Q: The target is a PilT domain-containing protein from Chromatiaceae: MNPPLKTLFDISVLVDALTNAEHPAPESSAALTLAATGHITGYVCAATIESLHDLLARTHGYPGASAKLSALRAMLEIAPVDAEVIDSAMGLGWRYFDDALIHECARVNGLDRVISLNAPDFDAATLPVLAPGELLRQVQAAAA

The starting minibinder is: MSDEERAREVFLKNYRMVKEYKRKVGPLSEEEEEQLERALREVAATFGGGYVTEEFLKKYLEELKS

Modelled complex:
Amino acid sequence: MNPPLKTLFDISVLVDALTNAEHPAPESSAALTLAATGHITGYVCAATIESLHDLLARTHGYPGASAKLSALRAMLEIAPVDAEVIDSAMGLGWRYFDDALIHECARVNGLDRVISLNAPDFDAATLPVLAPGELLRQVQAAAA
Amino acid sequence: MSDEERAREVFLKNYRMVKEYKRKVGPLSEEEEEQLERALREVAATFGGGYVTEEFLKKYLEELKS
């Protein structure tokens, strides 16, 4: 059995899954379930955590934000951001630094792919960047 | 370990962290208690893959209140 692939969740997928309390997006939620059940090794970039807490606290209060971040830490690993990641992201010269940072955080830390709702914005990517539906299909195909 | 066992174990890790959070921050208001309980239910629905049901949660949510 091959080890699960290391997948970095960008903030778009996490926000979609965690802030749509009444109608969570099924594909974003299913992607997180894959991490929770060990079908992928899920990661979140360290720089994403503060932004995510800020968003969750506005919509769910501080206790709600804390509970949801604790859930992410129970299922996702942290991909660190050090000087190498920052310098590498800045060196790409991409229009949107946030996308460059996510991509280089994954690449420098040896991760296999990125999952994002904004996959087309990563046109210059050197790692695979998948929409949640694509991730689900790839995991299903690998299990066959 | 089955998907059911893995999903429930992740929920339990989260639940233990939430208990510790509640212990450390001290008494919560009624609104804050509701926020915490709602978040645990939403996490179960979002991440649990159908395995972390209301029946499974009931015991832990009651324990959290005490």

All structures and effects on binding here are computational predictions, not measurements.

Would you keep the M17G/E42K variant or drop it?

A: Drop it; predicted binding suffers badly, and no reliable pose emerges. In the starting design, Met17 rests on target Ser70 and Glu42 forms a salt bridge with target Lys68. Glycine removes a side chain and lysine probably brings repulsion, but their effects can't be separated.

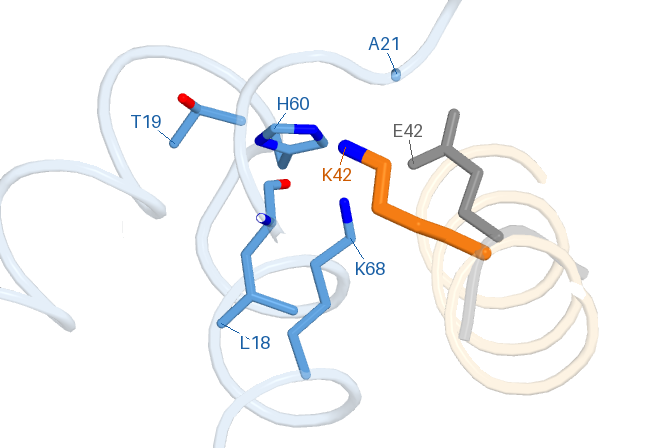
E42K overlaid on the parent's pose, with the old side chain gray, the new one orange, and target residues, including Ala21 and Lys68, blue. Here and below, any dashes link polar atoms that lie close in one sampled model; the description keeps to bonds found in a majority of the models.

Q: Would N14F/L28Y outcompete the parent for the target?

A: Yes, it is predicted to, and it becomes the parent. Phe14 gives up asparagine's hydrogen bond to the target's Ala71 backbone but covers Ala67 as well as Ser70 and Ala71. In the binder's loop, Tyr28 reaches target Pro63, where leucine had no stable contact. Either ring's added packing could explain the gain.

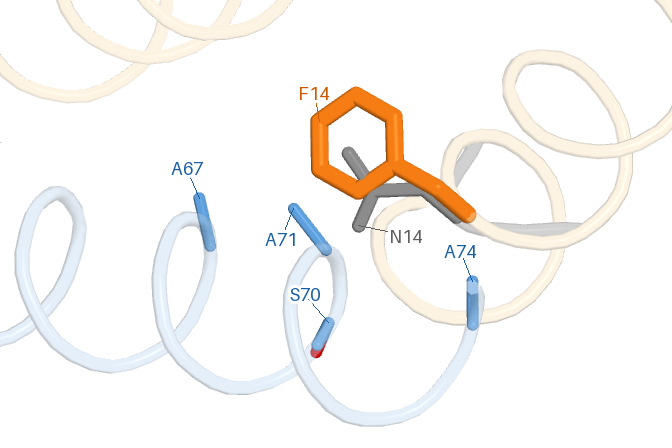
N14F beside target Ala67, Ser70 and Ala71.

Q: Does L57Y bind more tightly than the parent does?

A: Yes, more tightly in the prediction, so it is carried forward. Neither residue at this third-helix position holds a contact with the target, so the interface doesn't explain why.

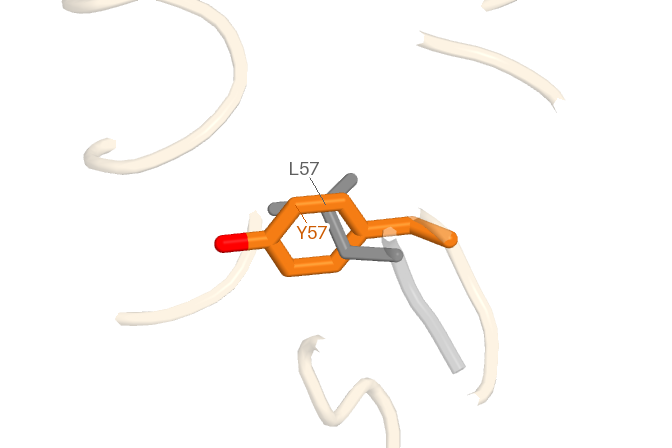
L57Y, with no target residue near enough to draw.

Q: What's the binding outcome of F14S?

A: No meaningful predicted shift, so Phe14 stays. Serine keeps target Ser70 and Ala71 but loses Ala67, which binder Leu40 picks up. The ring appears dispensable here.

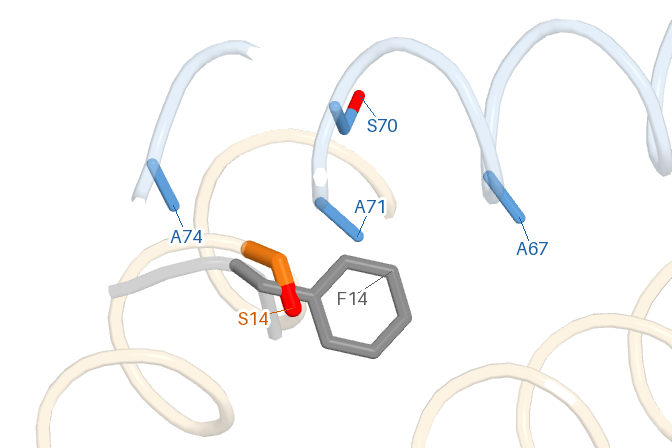
F14S beside target Ala67, Ser70 and Ala71.

Q: Is binding enhanced by D3L?

A: No, predicted binding is greatly diminished. Asp3, early in the first helix, lies against target Thr37 and His39 and hydrogen-bonds to the histidine. Leucine retains only Thr37, and some packing elsewhere also goes. Its nonpolar side chain cannot replace that hydrogen bond, a likely cause of the loss.

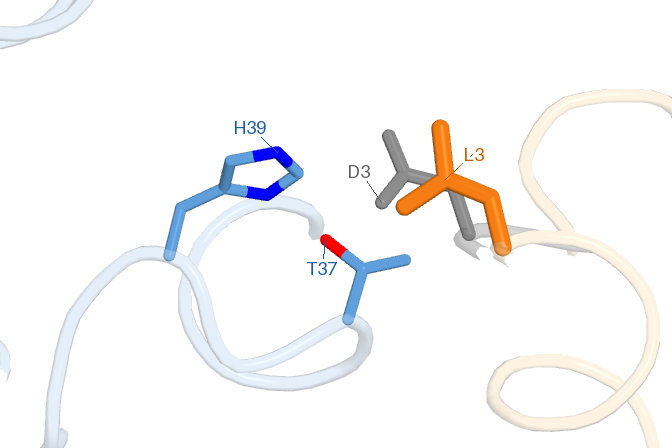
D3L near target Thr37 and His39.

Q: Would you keep L36K or drop it?

A: Drop it; modelled binding suffers severely, and the binder can't be placed with confidence. Leu36, in the second helix, only grazes target Pro63 and Ala67. A charge may be unwelcome beside that nonpolar patch, or may disturb the binder's own packing.

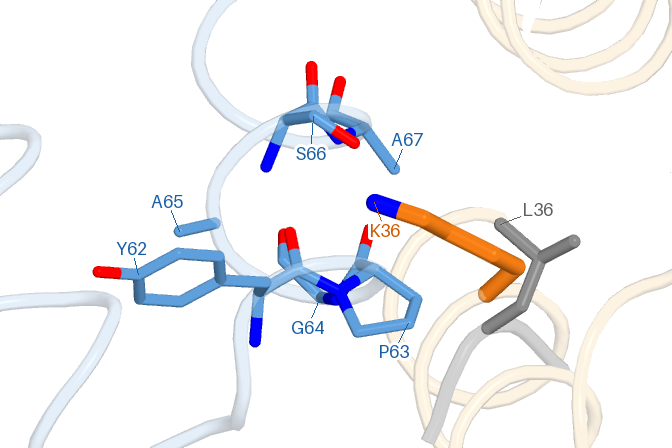
L36K overlaid on the parent's pose near target Pro63 and Ala67.

Q: Would F14R outcompete the parent?

A: No, it is expected to lose by a wide margin, with no dependable pose. Phe14 lies on target Ala67, Ser70 and Ala71. Since serine is tolerated, the trouble is probably arginine's charge and length against these small, neutral residues.

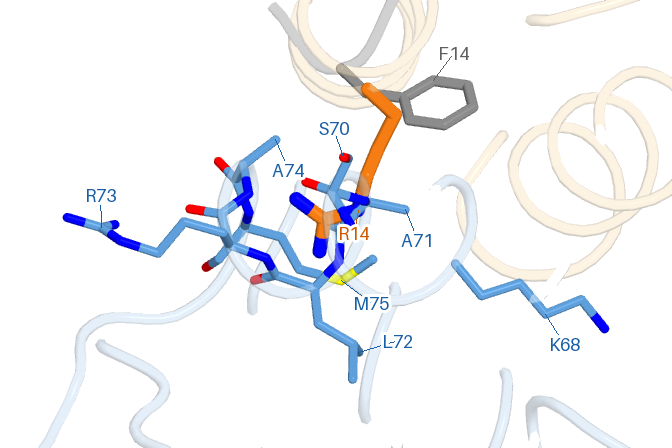
F14R overlaid on the parent's pose near target Ser70, Ala71 and Ala74.

Q: Does G48F bind more tightly than the parent?

A: Yes, it is computed to, and it becomes the parent. Gly48, at the end of the second helix, merely brushes target Thr33, whereas phenylalanine packs against target Met75. Binder Tyr51 also gains target Thr37, though binder Arg6 loses its hydrogen bond to that residue's backbone. Fuller hydrophobic coverage plausibly outweighs such losses.

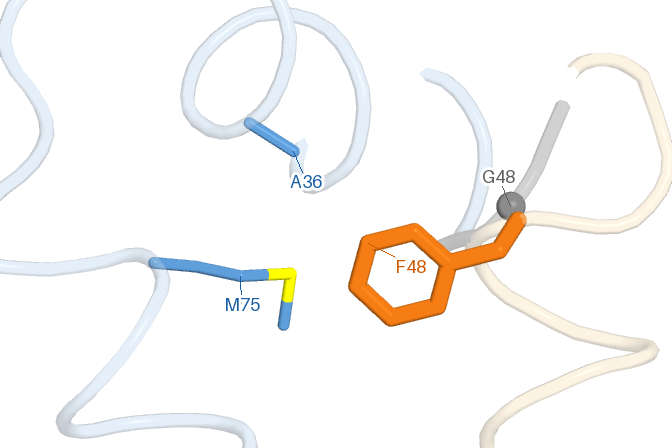
G48F beside target Ala36 and Met75.

Q: What's the outcome of S29T/Q35D?

A: No meaningful shift in predicted binding, so the parent stands. Binder loop position 29 has no lasting target contact either way. In the second helix, Gln35 leans on target His60, while the shorter aspartate only skims it, suggesting that this contact matters little.

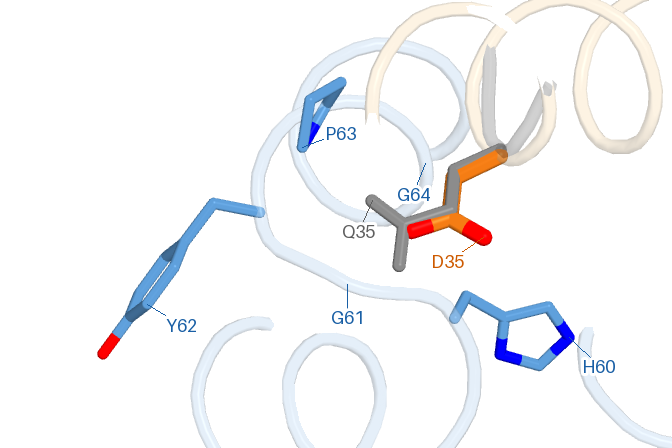
Q35D near target His60, Gly61 and Gly64.

Q: Is binding enhanced by F47I?

A: No, it is essentially unaltered in the prediction. Phe47, in the second helix, nestles among target Ala17, Leu18, Ser29, Leu32 and Met75. Isoleucine keeps only Leu32, Met75 and the backbone hydrogen bond to target Thr33, which may be enough. Phe47 stays.

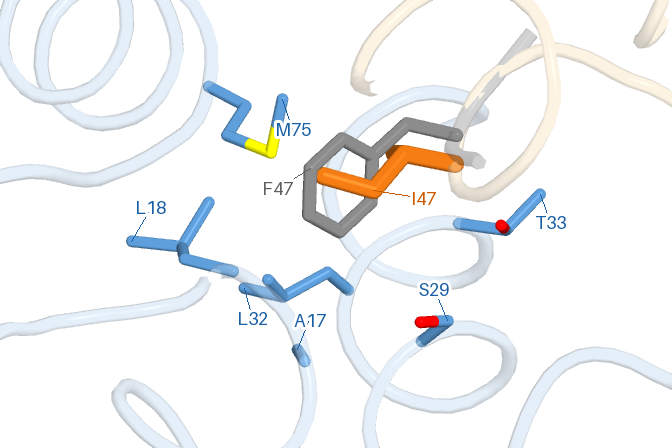
F47I among target Leu18, Leu32, Thr33 and Met75.

Q: Would you keep R6Y/A7E or drop it?

A: Drop it; predicted binding suffers. In the first helix, Tyr6 meets target Thr37 as arginine did, and Glu7, like alanine, hardly reaches the target. Elsewhere, binder Phe47 loses its backbone hydrogen bond to target Thr33, and binder Tyr51 leaves Thr37. The pair may crowd this region, but neither change is isolated.

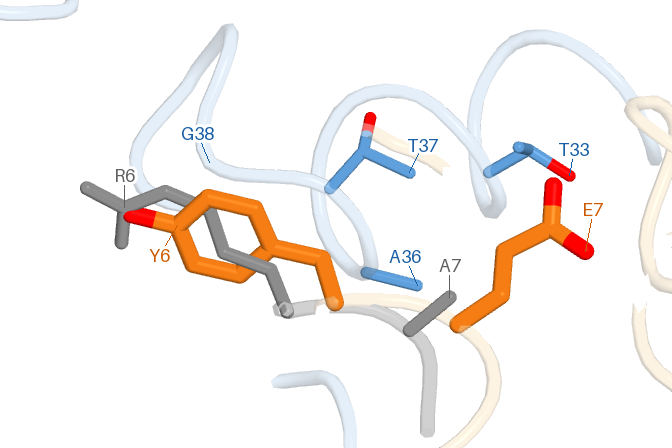
R6Y/A7E near target Thr33, Ala36 and Thr37.

Q: Would K13R outcompete the parent?

A: Plausibly not; they are predicted to be evenly matched, and Lys13 stays. This first-helix lysine rests on target Ala74, near the like-charged target Arg73. Arginine adds a hydrogen bond to Ala74's backbone, to no evident benefit, and is still positive.

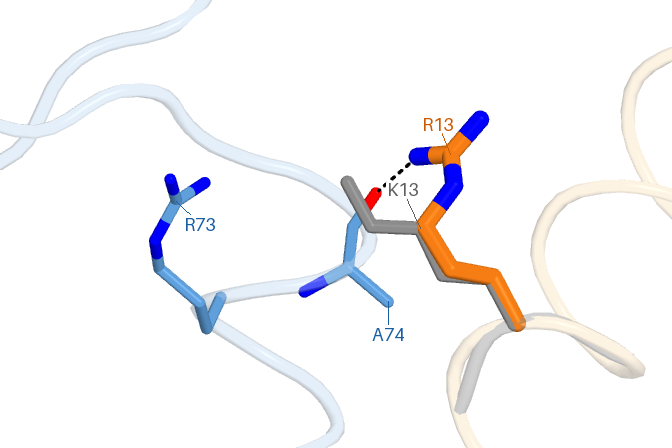
K13R beside target Arg73 and Ala74.

Q: Does M17Y/A39Q bind more tightly than the parent?

A: No, less tightly, by prediction. Tyr17 keeps methionine's contacts with target Ser70, Arg73 and Ala74. In the second helix, Gln39 hydrogen-bonds to target Lys68, but the packing that binder Ala39, Glu42 and Val43 made on that lysine disappears. That may be a poor trade, although tyrosine could also contribute.

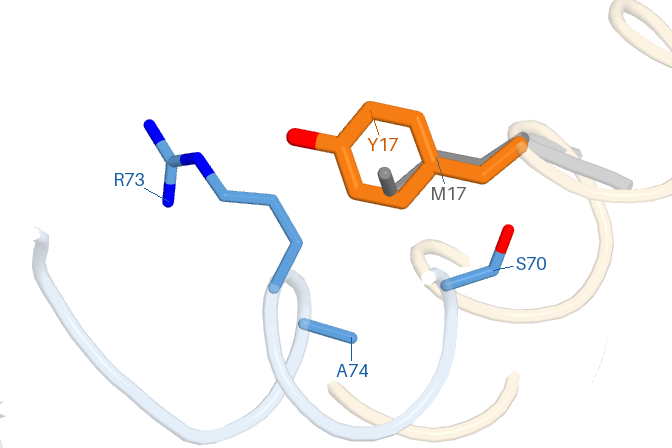
M17Y beside target Ser70, Arg73 and Ala74.

Q: What's the binding outcome of F47Y?

A: No meaningful shift is predicted, so the parent remains. Tyrosine preserves phenylalanine's contacts and adds a hydrogen bond to the backbone of target Ala17. The cost of burying a hydroxyl, or the packing lost at target Lys68, may cancel any benefit.

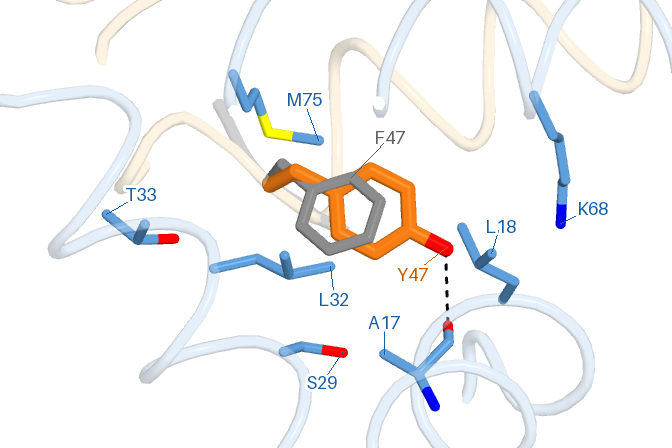
F47Y among target Ala17, Leu32 and Met75.

Q: Is binding enhanced by D3T/F14N?

A: No, it is sharply diminished in the model. Thr3 keeps target Thr37 but loses His39, hydrogen bond included. Asn14 forms hydrogen bonds to target Ser70 and the Ala71 backbone, where phenylalanine simply packed. The D3L trial casts suspicion on position 3, though Asn14 may share the blame.

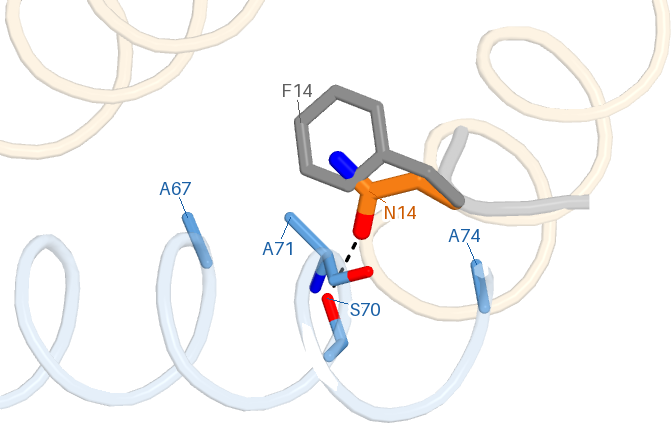
F14N beside target Ser70 and Ala71.

Q: Would you keep F47L or drop it?

A: Either way; predicted binding doesn't shift, and the parent keeps Phe47. Leucine lets go of target Ala17 and Leu18 but retains Ser29, Leu32, Met75 and the backbone hydrogen bond to Thr33. Again, a smaller hydrophobic side chain seems sufficient.

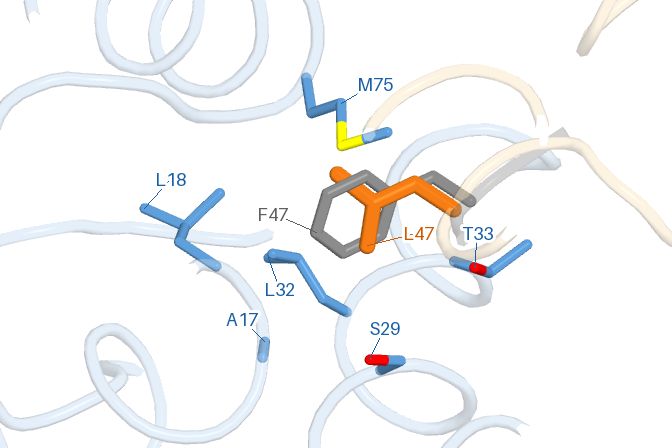
F47L among target Ser29, Leu32, Thr33 and Met75.

Q: Would D3N outcompete the parent?

A: No, it is predicted to lose. Asparagine is nearly aspartate's shape and still touches target Thr37, yet both the packing and the hydrogen bond with target His39 vanish. Leucine and threonine lose them too, suggesting that the negative carboxylate is what holds the histidine.

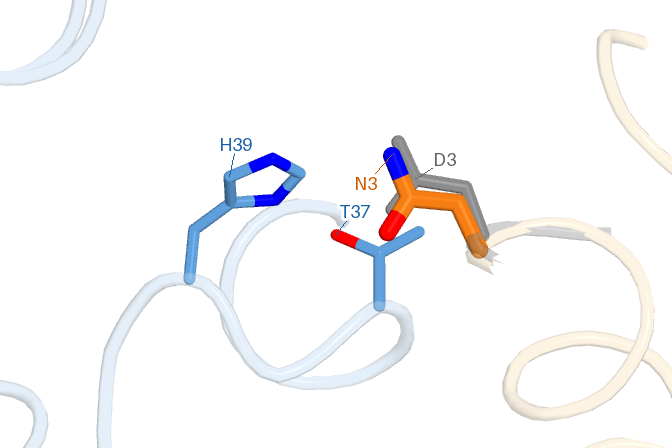
D3N near target Thr37 and His39.

Q: Does Y28F bind more tightly than the parent?

A: No, about as tightly in the prediction, so Tyr28 stays. Phenylalanine loses the loop's contact with target Pro63, but binder Tyr21 and Leu36 take up that proline, perhaps compensating.

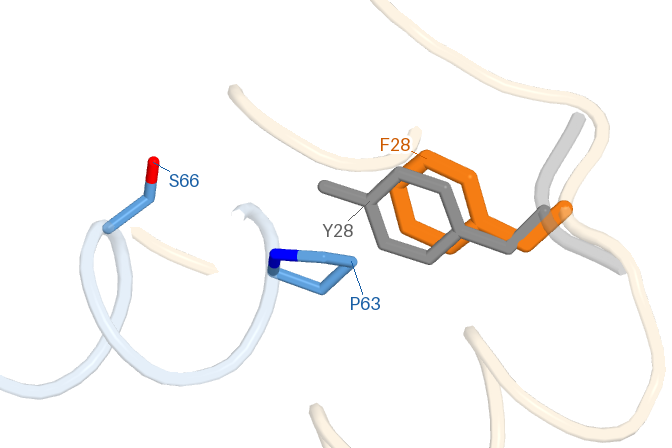
Y28F near target Pro63 and Ser66.

Q: What's the binding outcome of V10L?

A: A predicted reduction. Both side chains reach from the first helix to target Ala36, Ala74 and Met75. With leucine, binder Phe47 trades target Ser29 for Ala71, and binder Tyr51 loses target Thr37. The extra bulk may nudge a snug interface out of place.

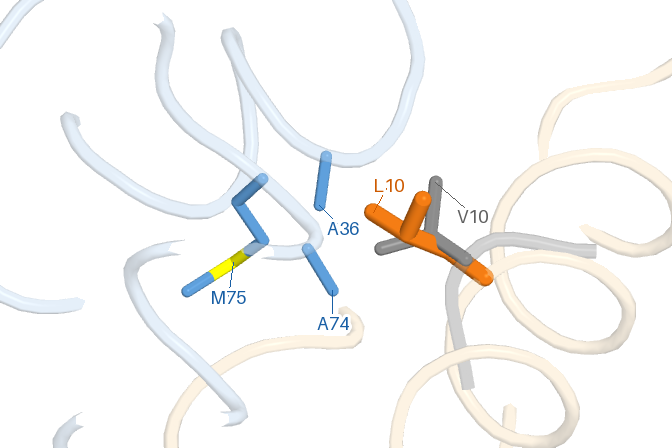
V10L among target Ala36, Ala74 and Met75.

Q: Which design comes out best overall?

A: The one carrying N14F/L28Y/G48F/L57Y, which has a confidently modelled interface and is predicted to bind far better than the start: MSDEERAREVFLKFYRMVKEYKRKVGPYSEEEEEQLERALREVAATFFGGYVTEEFYKKYLEELKS

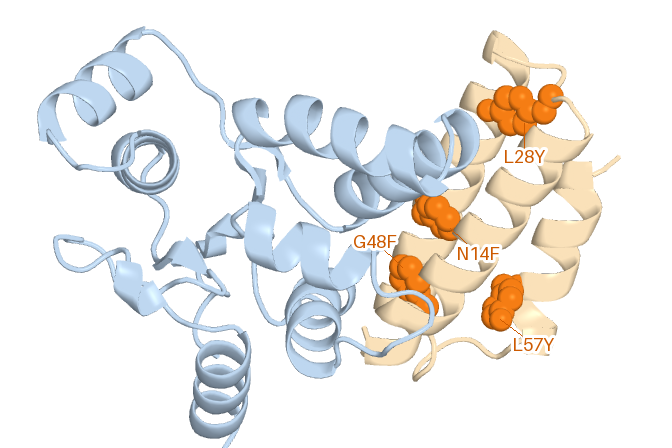
The final complex, with the target pale blue, the binder pale orange, and side chains that differ from the start as orange spheres.

Q: What does this target want from a binder?

A: The predictions favor aspartate at binder position 3, facing target His39, and a compact valine at 10, against target Ala36, Ala74 and Met75. They also favor hydrophobic coverage around that methionine. Phenylalanine beats glycine at binder position 48, while 47 accepts phenylalanine, tyrosine, leucine or isoleucine, all reaching target Leu32 and Met75 and keeping the backbone hydrogen bond to Thr33.

The binder's Phe14 and Tyr28 help as a pair, though serine at 14 or phenylalanine at 28 does about as well, and Tyr57 helps without a clear contact. Binder Met17, Ala39 and Glu42, with its salt bridge to target Lys68, look worth preserving, although that evidence comes only from paired changes.

The predictions disfavor neutral replacements for the binder's Asp3, extra bulk at 10, arginine at 14, lysine at 36, and R6Y/A7E together. An added hydrogen bond at 13 or 47 brings no predicted gain, so keeping a close fit appears to matter more than collecting new polar contacts.